What a nanobody needs to grip the helical face of Csm2

The surface that this binder covers is mostly helix: a greasy strip of leucine, proline, alanine and tyrosine, with acidic and basic side chains along its edges. It belongs to Csm2, a CRISPR system Cms protein from a Candidatus Lokiarchaeota archaeon, and the binder is a nanobody. The structures here are modelled, and each effect comes from comparing a model's scores for the predicted interfaces, so nothing has been measured.

The target chain: MARNEYKVHQKVKDNTDDLLEGNGRLIVDVSEDIGKQTSGRYGVTTNQIRRIFGDLKRYQYREFDPDKIQLIRPKLAYTFSRHNRYQGIDLLLGTIDYLIDKVKTGDQFTNIVNLFESILAYHKKYGGK

The nanobody at the start: QVQLQESGGGVVGPGGSLRLACAFSGRGPSKFILAWFRQTPGEERDFVAAILISKGKTSYGDFVEGRFTITRDNAKNTVNLQMNFLKPEDTADYYCAALSANDFVRKTPYWGQGTQVTVSS

In silico complex, binder last:
Amino acid sequence: MARNEYKVHQKVKDNTDDLLEGNGRLIVDVSEDIGKQTSGRYGVTTNQIRRIFGDLKRYQYREFDPDKIQLIRPKLAYTFSRHNRYQGIDLLLGTIDYLIDKVKTGDQFTNIVNLFESILAYHKKYGGK
Amino acid sequence: QVQLQESGGGVVGPGGSLRLACAFSGRGPSKFILAWFRQTPGEERDFVAAILISKGKTSYGDFVEGRFTITRDNAKNTVNLQMNFLKPEDTADYYCAALSANDFVRKTPYWGQGTQVTVSS
């Protein structure tokens, strides 16, 4: 069943600033839930998550630029349009896109990268391939 | 909402240059991003370059290796892709894509029709 819109994790929407500032409990809770929701029988593949993570990490270089990070968003949208049949892709990409729109500092971006790394770990934990 | 028209494709020899243009129209929000992708038959589209229209910040795909430059002309509502030192592997259909970064309604890029670039060996 194809998905045509992004979704944003509700805890992220409700606690955006706290998550961006690195609240560890939120990072774990959100990442475990997204990891689980993406690991189902028809879920996002581990390789897809790893590719997105690699793209994000390229912007983690020592000179963070909040405007330049926005330029990943067309690639995310293309990924979504090509793979919108995978369970959880809308939640995964929508939540990352939402946070990229809000990030203002390198420290906040590091917390987003940590969130995504945790998502990948939980995705594997719940049997994602 | 956004309409895109690519132009400037054609045939060129190896080492040659082409300049692609993407004319855009429609309502442009503060975080409007315009990007170039390219596609060969049977493949997914590869990211080439992007520009944040409001601030001129740019990003490039790894294979560009400094050979391409994306620029904006806000007076003409166009984005250009200057392609230098073209190689046969640059042969592809080139597509302009637009994304409103703060558009709460649609997260799929708007796509143009494409323009063919052929680098003959």

Residues are counted straight along each chain, not by an antibody numbering scheme. At the start, the binder's I33, A35, F37 and L99 cover the target's P74, with I33 also on Q70 and L71. A50 and S59 rest on L71. The binder's framework residues E44, R45 and W111 meet Y78, and E44 also pairs with R82. Around the rim, K31 pairs with the target's D101, K55 with D67, K57 with D65, D62 with R58, and K107 with D97. P109 sits against A77. This is the first working design, and each candidate below changes the working design of its moment.

If K55→R, K57→I and T58→I were the only differences from the working design, would binding remain the same? No, it is predicted to weaken, so the working design stays. All three lie in CDR2. K55 pairs with the target's D67, and R55 keeps that while adding D65. K57 gives up its salt bridge with D65, and I57 leans on D67 and K68 instead. I58 makes a backbone hydrogen bond to K68. Elsewhere, E44 loses its hydrogen bond to H83. One possible reason is that two bulky greasy side chains suit this charged edge poorly, though the three substitutions cannot be separated.

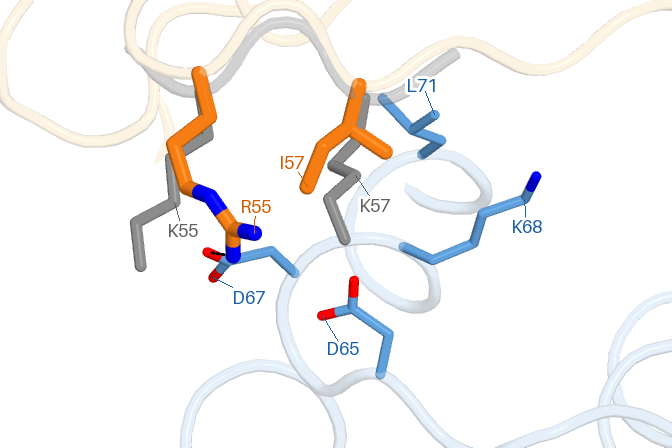
The substitutions K55→R and K57→I near the target's D65, D67, K68 and L71, with the old side chains gray, the new ones orange and the target's residues blue. Here and below, any dashes link polar atoms that lie close in one sampled model; the text goes by what most predictions agree on, which may be fewer bonds.

Does P109→L, in CDR3, make this a weaker binder of the target? No, a stronger one by prediction, and it becomes the working design. P109 touches only the target's A77, while L109 reaches P74, A77 and Y78. The likely reason is that a larger, flexible greasy side chain covers more of a greasy patch. The binder's K57 also now rests against D67, and V105 pairs backbone to backbone with Y6.

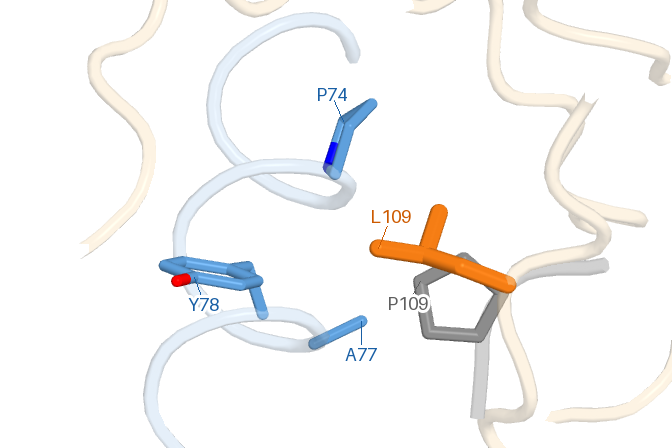
The substitution P109→L beside the target's P74, A77 and Y78.

Suppose you are deciding whether to order the A101→L variant. Does it bind better or worse than the working design? Neither; the prediction is about the same, and the working design stands. A101, in CDR3, only grazes the target's R73, whereas L101 rests firmly on it. Meanwhile K31 loses its salt bridge with D101, V105 loses its pairing with Y6, and the binder's R106 gains salt bridges with D97 and D101 while sitting close to the like-charged R73. These gains and losses may roughly cancel.

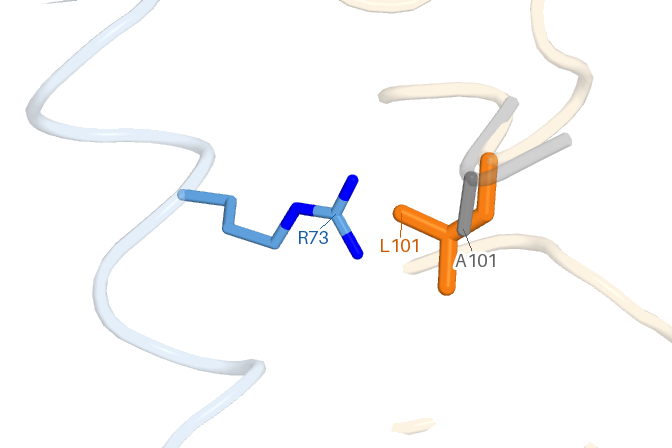
The substitution A101→L beside the target's R73.

If L52→V were the only change, would binding hold steady? No, it is predicted to fall sharply, and the working design is kept. L52, in CDR2, lies against the target's D67; V52 contacts L71 instead. I33 loses its own contact with L71, and K31 its salt bridge with D101. Valine is smaller than leucine, so it probably fills this part of the interface less well.

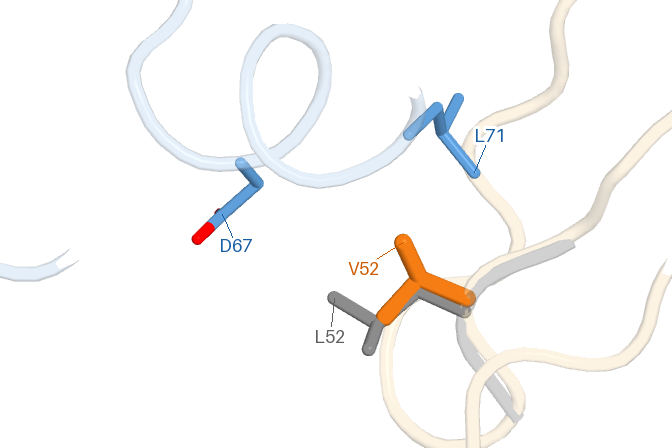
The substitution L52→V beside the target's D67 and L71.

Does combining I33→L, K57→T and T58→W give a weaker binder? Yes, weaker by prediction, so the working design is unchanged. In CDR1, L33 touches the same target residues as I33: Q70, L71 and P74. In CDR2, T57 loses the salt bridge with D65 but rests on D67 and K68, and W58 makes a backbone hydrogen bond to K68. The framework's F37 loses P74, while L99 gains A77. These contacts do not show which substitution does the harm.

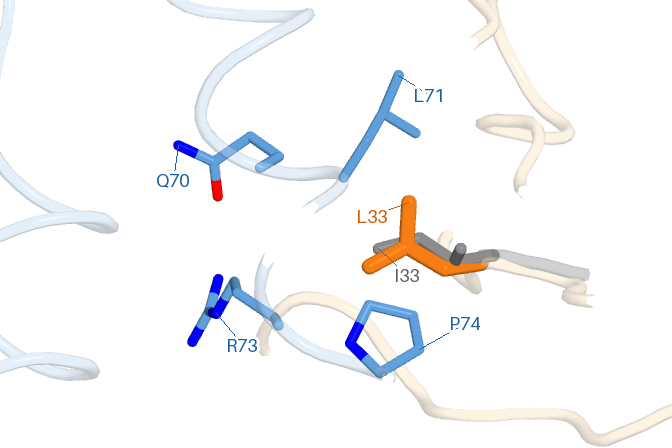
The substitution I33→L among the target's Q70, L71, R73 and P74.

Would you order the L99→Q variant in place of the working design? The prediction offers no reason to: binding is about the same, and the working design carries on. L99, in CDR3, touches the target's R73 and P74, and Q99 keeps only R73. The binder's K107 swaps its salt bridge with D97 for contacts with N4 and E5, including a hydrogen bond to the backbone of E5. That new polar contact may offset the lost greasy one.

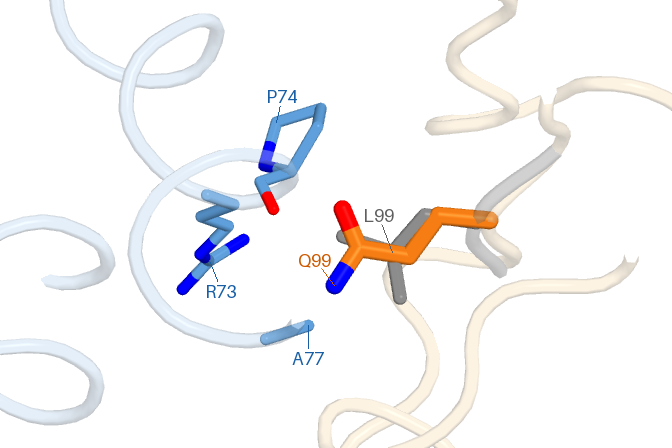
The substitution L99→Q near the target's R73, P74 and A77.

If A50→R were the sole difference, would binding remain the same? No, a large drop is predicted, and the working design remains. A50 is a small CDR2 residue resting on the target's L71. With R50, the model cannot settle on a placement for the binder, so there are no new contacts to trust. A long, charged side chain is probably a poor match for a tight spot facing leucine.

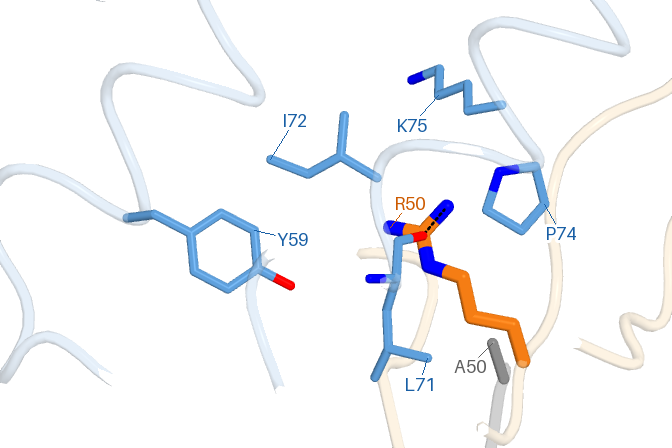
The substitution A50→R, with the target's Y59, L71, I72, P74 and K75.

Is the binder weakened by a gentler substitution there, A50→T? Yes, weakened by prediction, though less than by arginine, and the working design stays in place. T50 still rests on the target's L71, but its neighbours suffer: I33 loses L71, F37 loses P74, and K31 loses its salt bridge with D101. Threonine is both larger and more polar than alanine, which may be enough to disturb this close greasy contact.

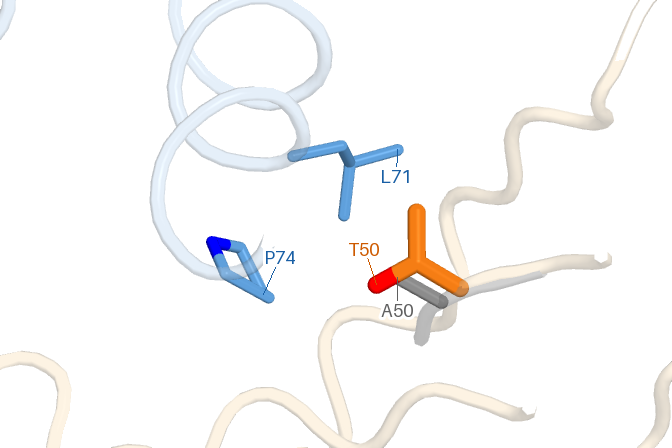
The substitution A50→T beside the target's L71 and P74.

Position 101 again: is the A101→Q variant better or worse than the working design? Neither; it is predicted to be about equal, and the working design does not change. A101 only brushes the target's R73, and Q101 has no lasting contact at all. V105 loses its backbone pairing with Y6, and K107 loses its salt bridge with D97. Since so little rests on A101 to begin with, its side chain probably matters little here.

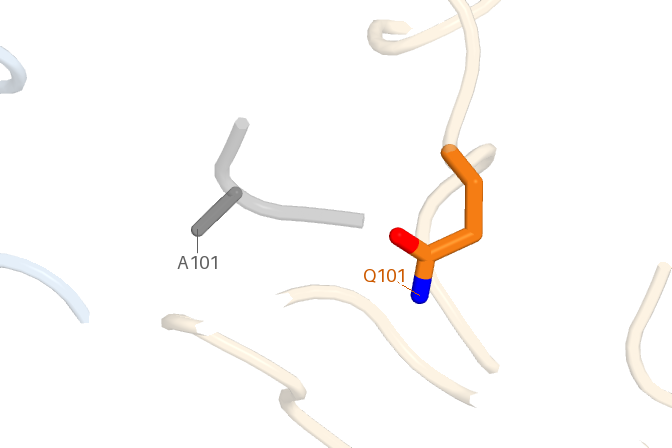
The substitution A101→Q, with the old binder laid onto the new pose and no target residue close enough to be drawn.

If K57→A, A101→L and V105→K were the only differences, would binding stay where it is? No, it is predicted to strengthen, and this candidate becomes the working design. In CDR2, K57 gives up its salt bridge with the target's D65, and A57 rests on D67 and K68. In CDR3, L101 settles on R73, while K105 has no steady contact and loses V105's backbone pairing with Y6. T58 gains a backbone hydrogen bond to K68, yet K55 and K107 lose their salt bridges with D67 and D97. A101→L alone made little difference, so the gain needs at least one of the other two, but the contacts do not say which.

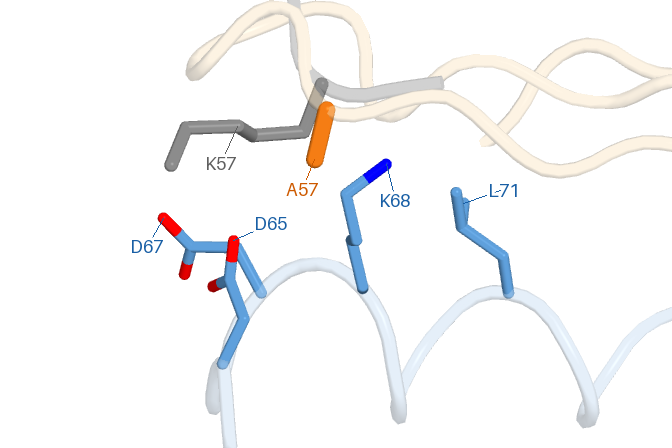
The substitution K57→A near the target's D65, D67, K68 and L71.

Do I33→H, A35→P and R106→N together make a weaker binder? Yes, much weaker by prediction, and the working design holds. In CDR1, H33 keeps I33's contacts with the target's Q70, L71 and P74 and adds a hydrogen bond to the backbone of Q70. P35 still touches P74. In CDR3, N106 just grazes N4. However, F37 and L109 both lose P74, and T58 loses its backbone bond to K68. A more polar ring at 33 may suit the greasy strip less well, but the blame cannot be assigned within the trio.

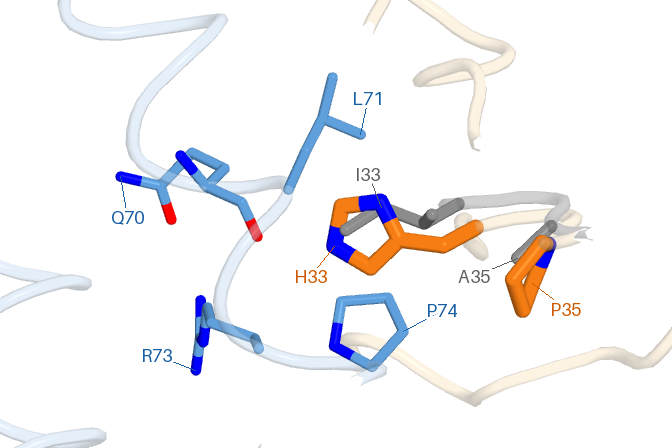
The substitutions I33→H and A35→P among the target's Q70, L71, R73 and P74.

Next on the order form is K31→D with I51→V and R106→Q: better or worse? Neither, as the predicted binding is about the same, and the working design is retained. K31, in CDR1, has only a light touch on the target's D101, and D31 has none that lasts. In CDR2, V51 grazes L71 just as I51 does. In CDR3, Q106 gains a hydrogen bond to E5. Little contact is at stake at any of the three, which probably explains the small effect.

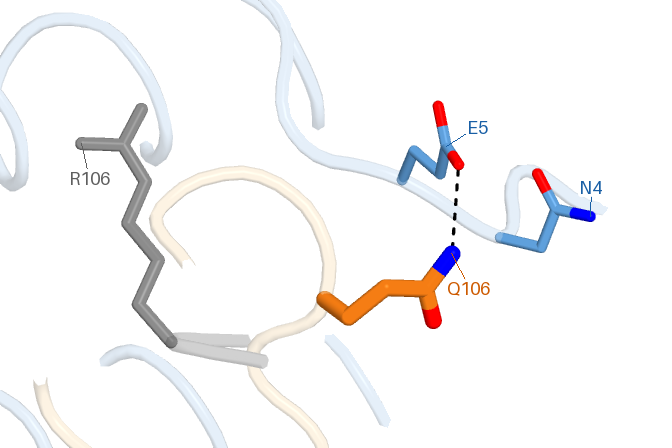
The substitution R106→Q near the target's N4 and E5, with the old binder laid onto the new pose.

If L109→P, which restores the original residue, were the only difference, would binding be unchanged? No, it is predicted to decrease, so the working design keeps its leucine. L109 covers the target's P74, A77 and Y78, and P109 retains only A77. The smaller greasy surface is the likely reason.

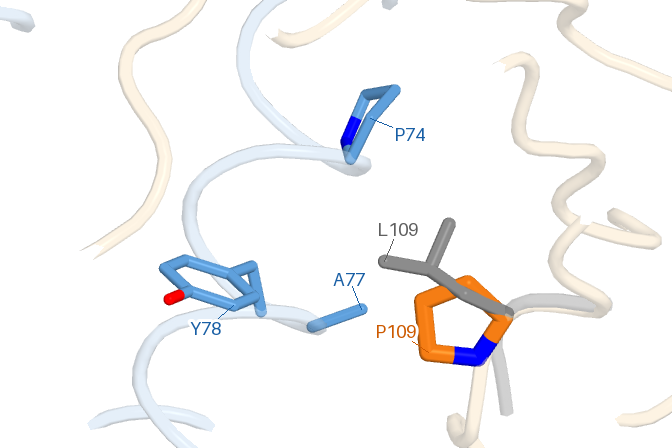
The substitution L109→P beside the target's P74, A77 and Y78.

Does the set A57→G, R106→N and K107→R weaken the binder? Yes, weaker by prediction, and the working design is not replaced. In CDR2, A57 rests on the target's D67 and K68, while G57 only skims L71, and T58 loses its backbone bond to K68. In CDR3, N106 makes no steady contact, as R106 did not. R107 stays on Y6 and gains a salt bridge with D97, though it sits near the like-charged R73. K55 also regains its salt bridge with D67. Glycine's missing side chain may be part of the cost, but the set does not isolate it.

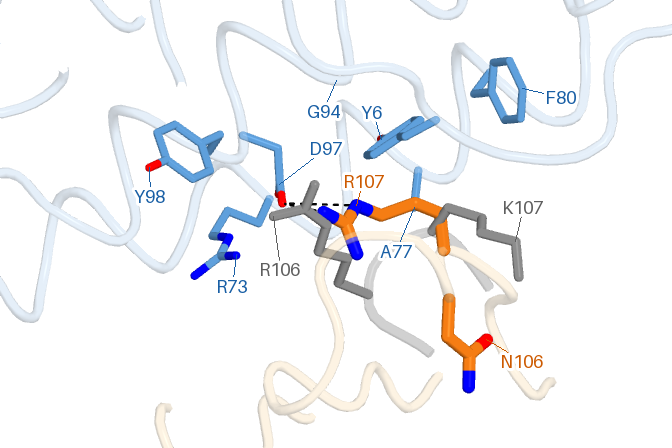
The substitutions K107→R and R106→N, with the target's Y6, R73, A77, F80, G94, D97 and Y98.

Would the variant with A35→P, A50→S and L101→W be a better or worse order than the working design? Worse; binding is predicted to drop, and the working design stands. P35 still touches the target's P74, and W101 still rests on R73, but S50 only skims L71, where A50 sits firmly. F37 and L109 lose P74, and E44 loses its hydrogen bond to H83, while K107 gains a salt bridge with D97. The more polar serine facing L71 may contribute, though three substitutions arrive together.

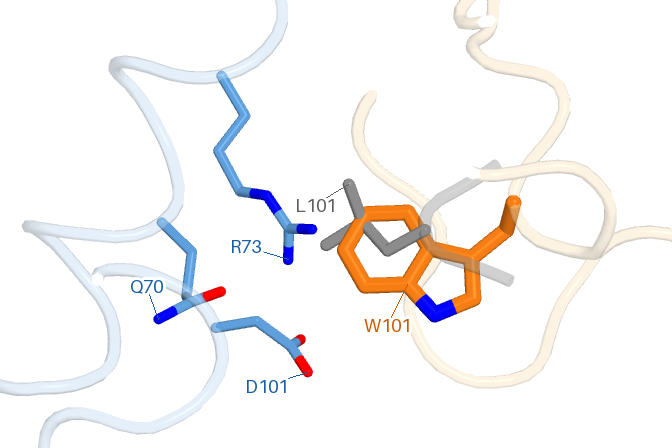
The substitution L101→W near the target's Q70, R73 and D101.

The best design overall is therefore the one carrying P109→L, K57→A, A101→L and V105→K, with far stronger predicted binding than the starting nanobody.

The final nanobody: QVQLQESGGGVVGPGGSLRLACAFSGRGPSKFILAWFRQTPGEERDFVAAILISKGATSYGDFVEGRFTITRDNAKNTVNLQMNFLKPEDTADYYCAALSLNDFKRKTLYWGQGTQVTVSS

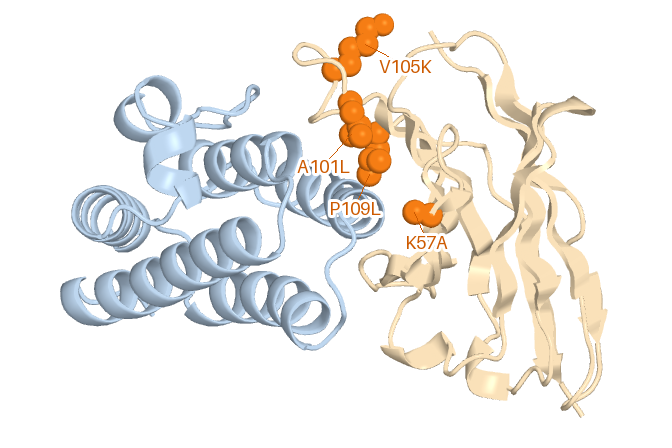
The whole final complex, with the target pale blue, the binder pale orange and the side chains that differ from the start shown as orange spheres.

What does this target want from a binder? The predictions favor a greasy core over L71, P74, A77 and Y78. Position 109 gives the clearest lesson: leucine beats proline whichever way the swap is made. Position 52 favors leucine over the smaller valine, and position 50 favors alanine, since arginine and threonine both cost binding when tried alone. I33 and A35 also belong to this core. Every candidate that changes them does worse, but always with other substitutions alongside.

At the charged edge, the lessons are less certain. Alanine at 57 appears in the best design, while isoleucine, threonine and glycine appear only in sets that lose. The salt bridges of K55, K57 and K107 are all absent from the best design, so adding charge pairs is no sure route to a gain. Position 101 accepts alanine, leucine or glutamine with little change, and 99 accepts glutamine. The predictions favor keeping the greasy centre well filled, avoiding polar or oversized side chains at 50, and using tolerant positions such as 101 for further exploration.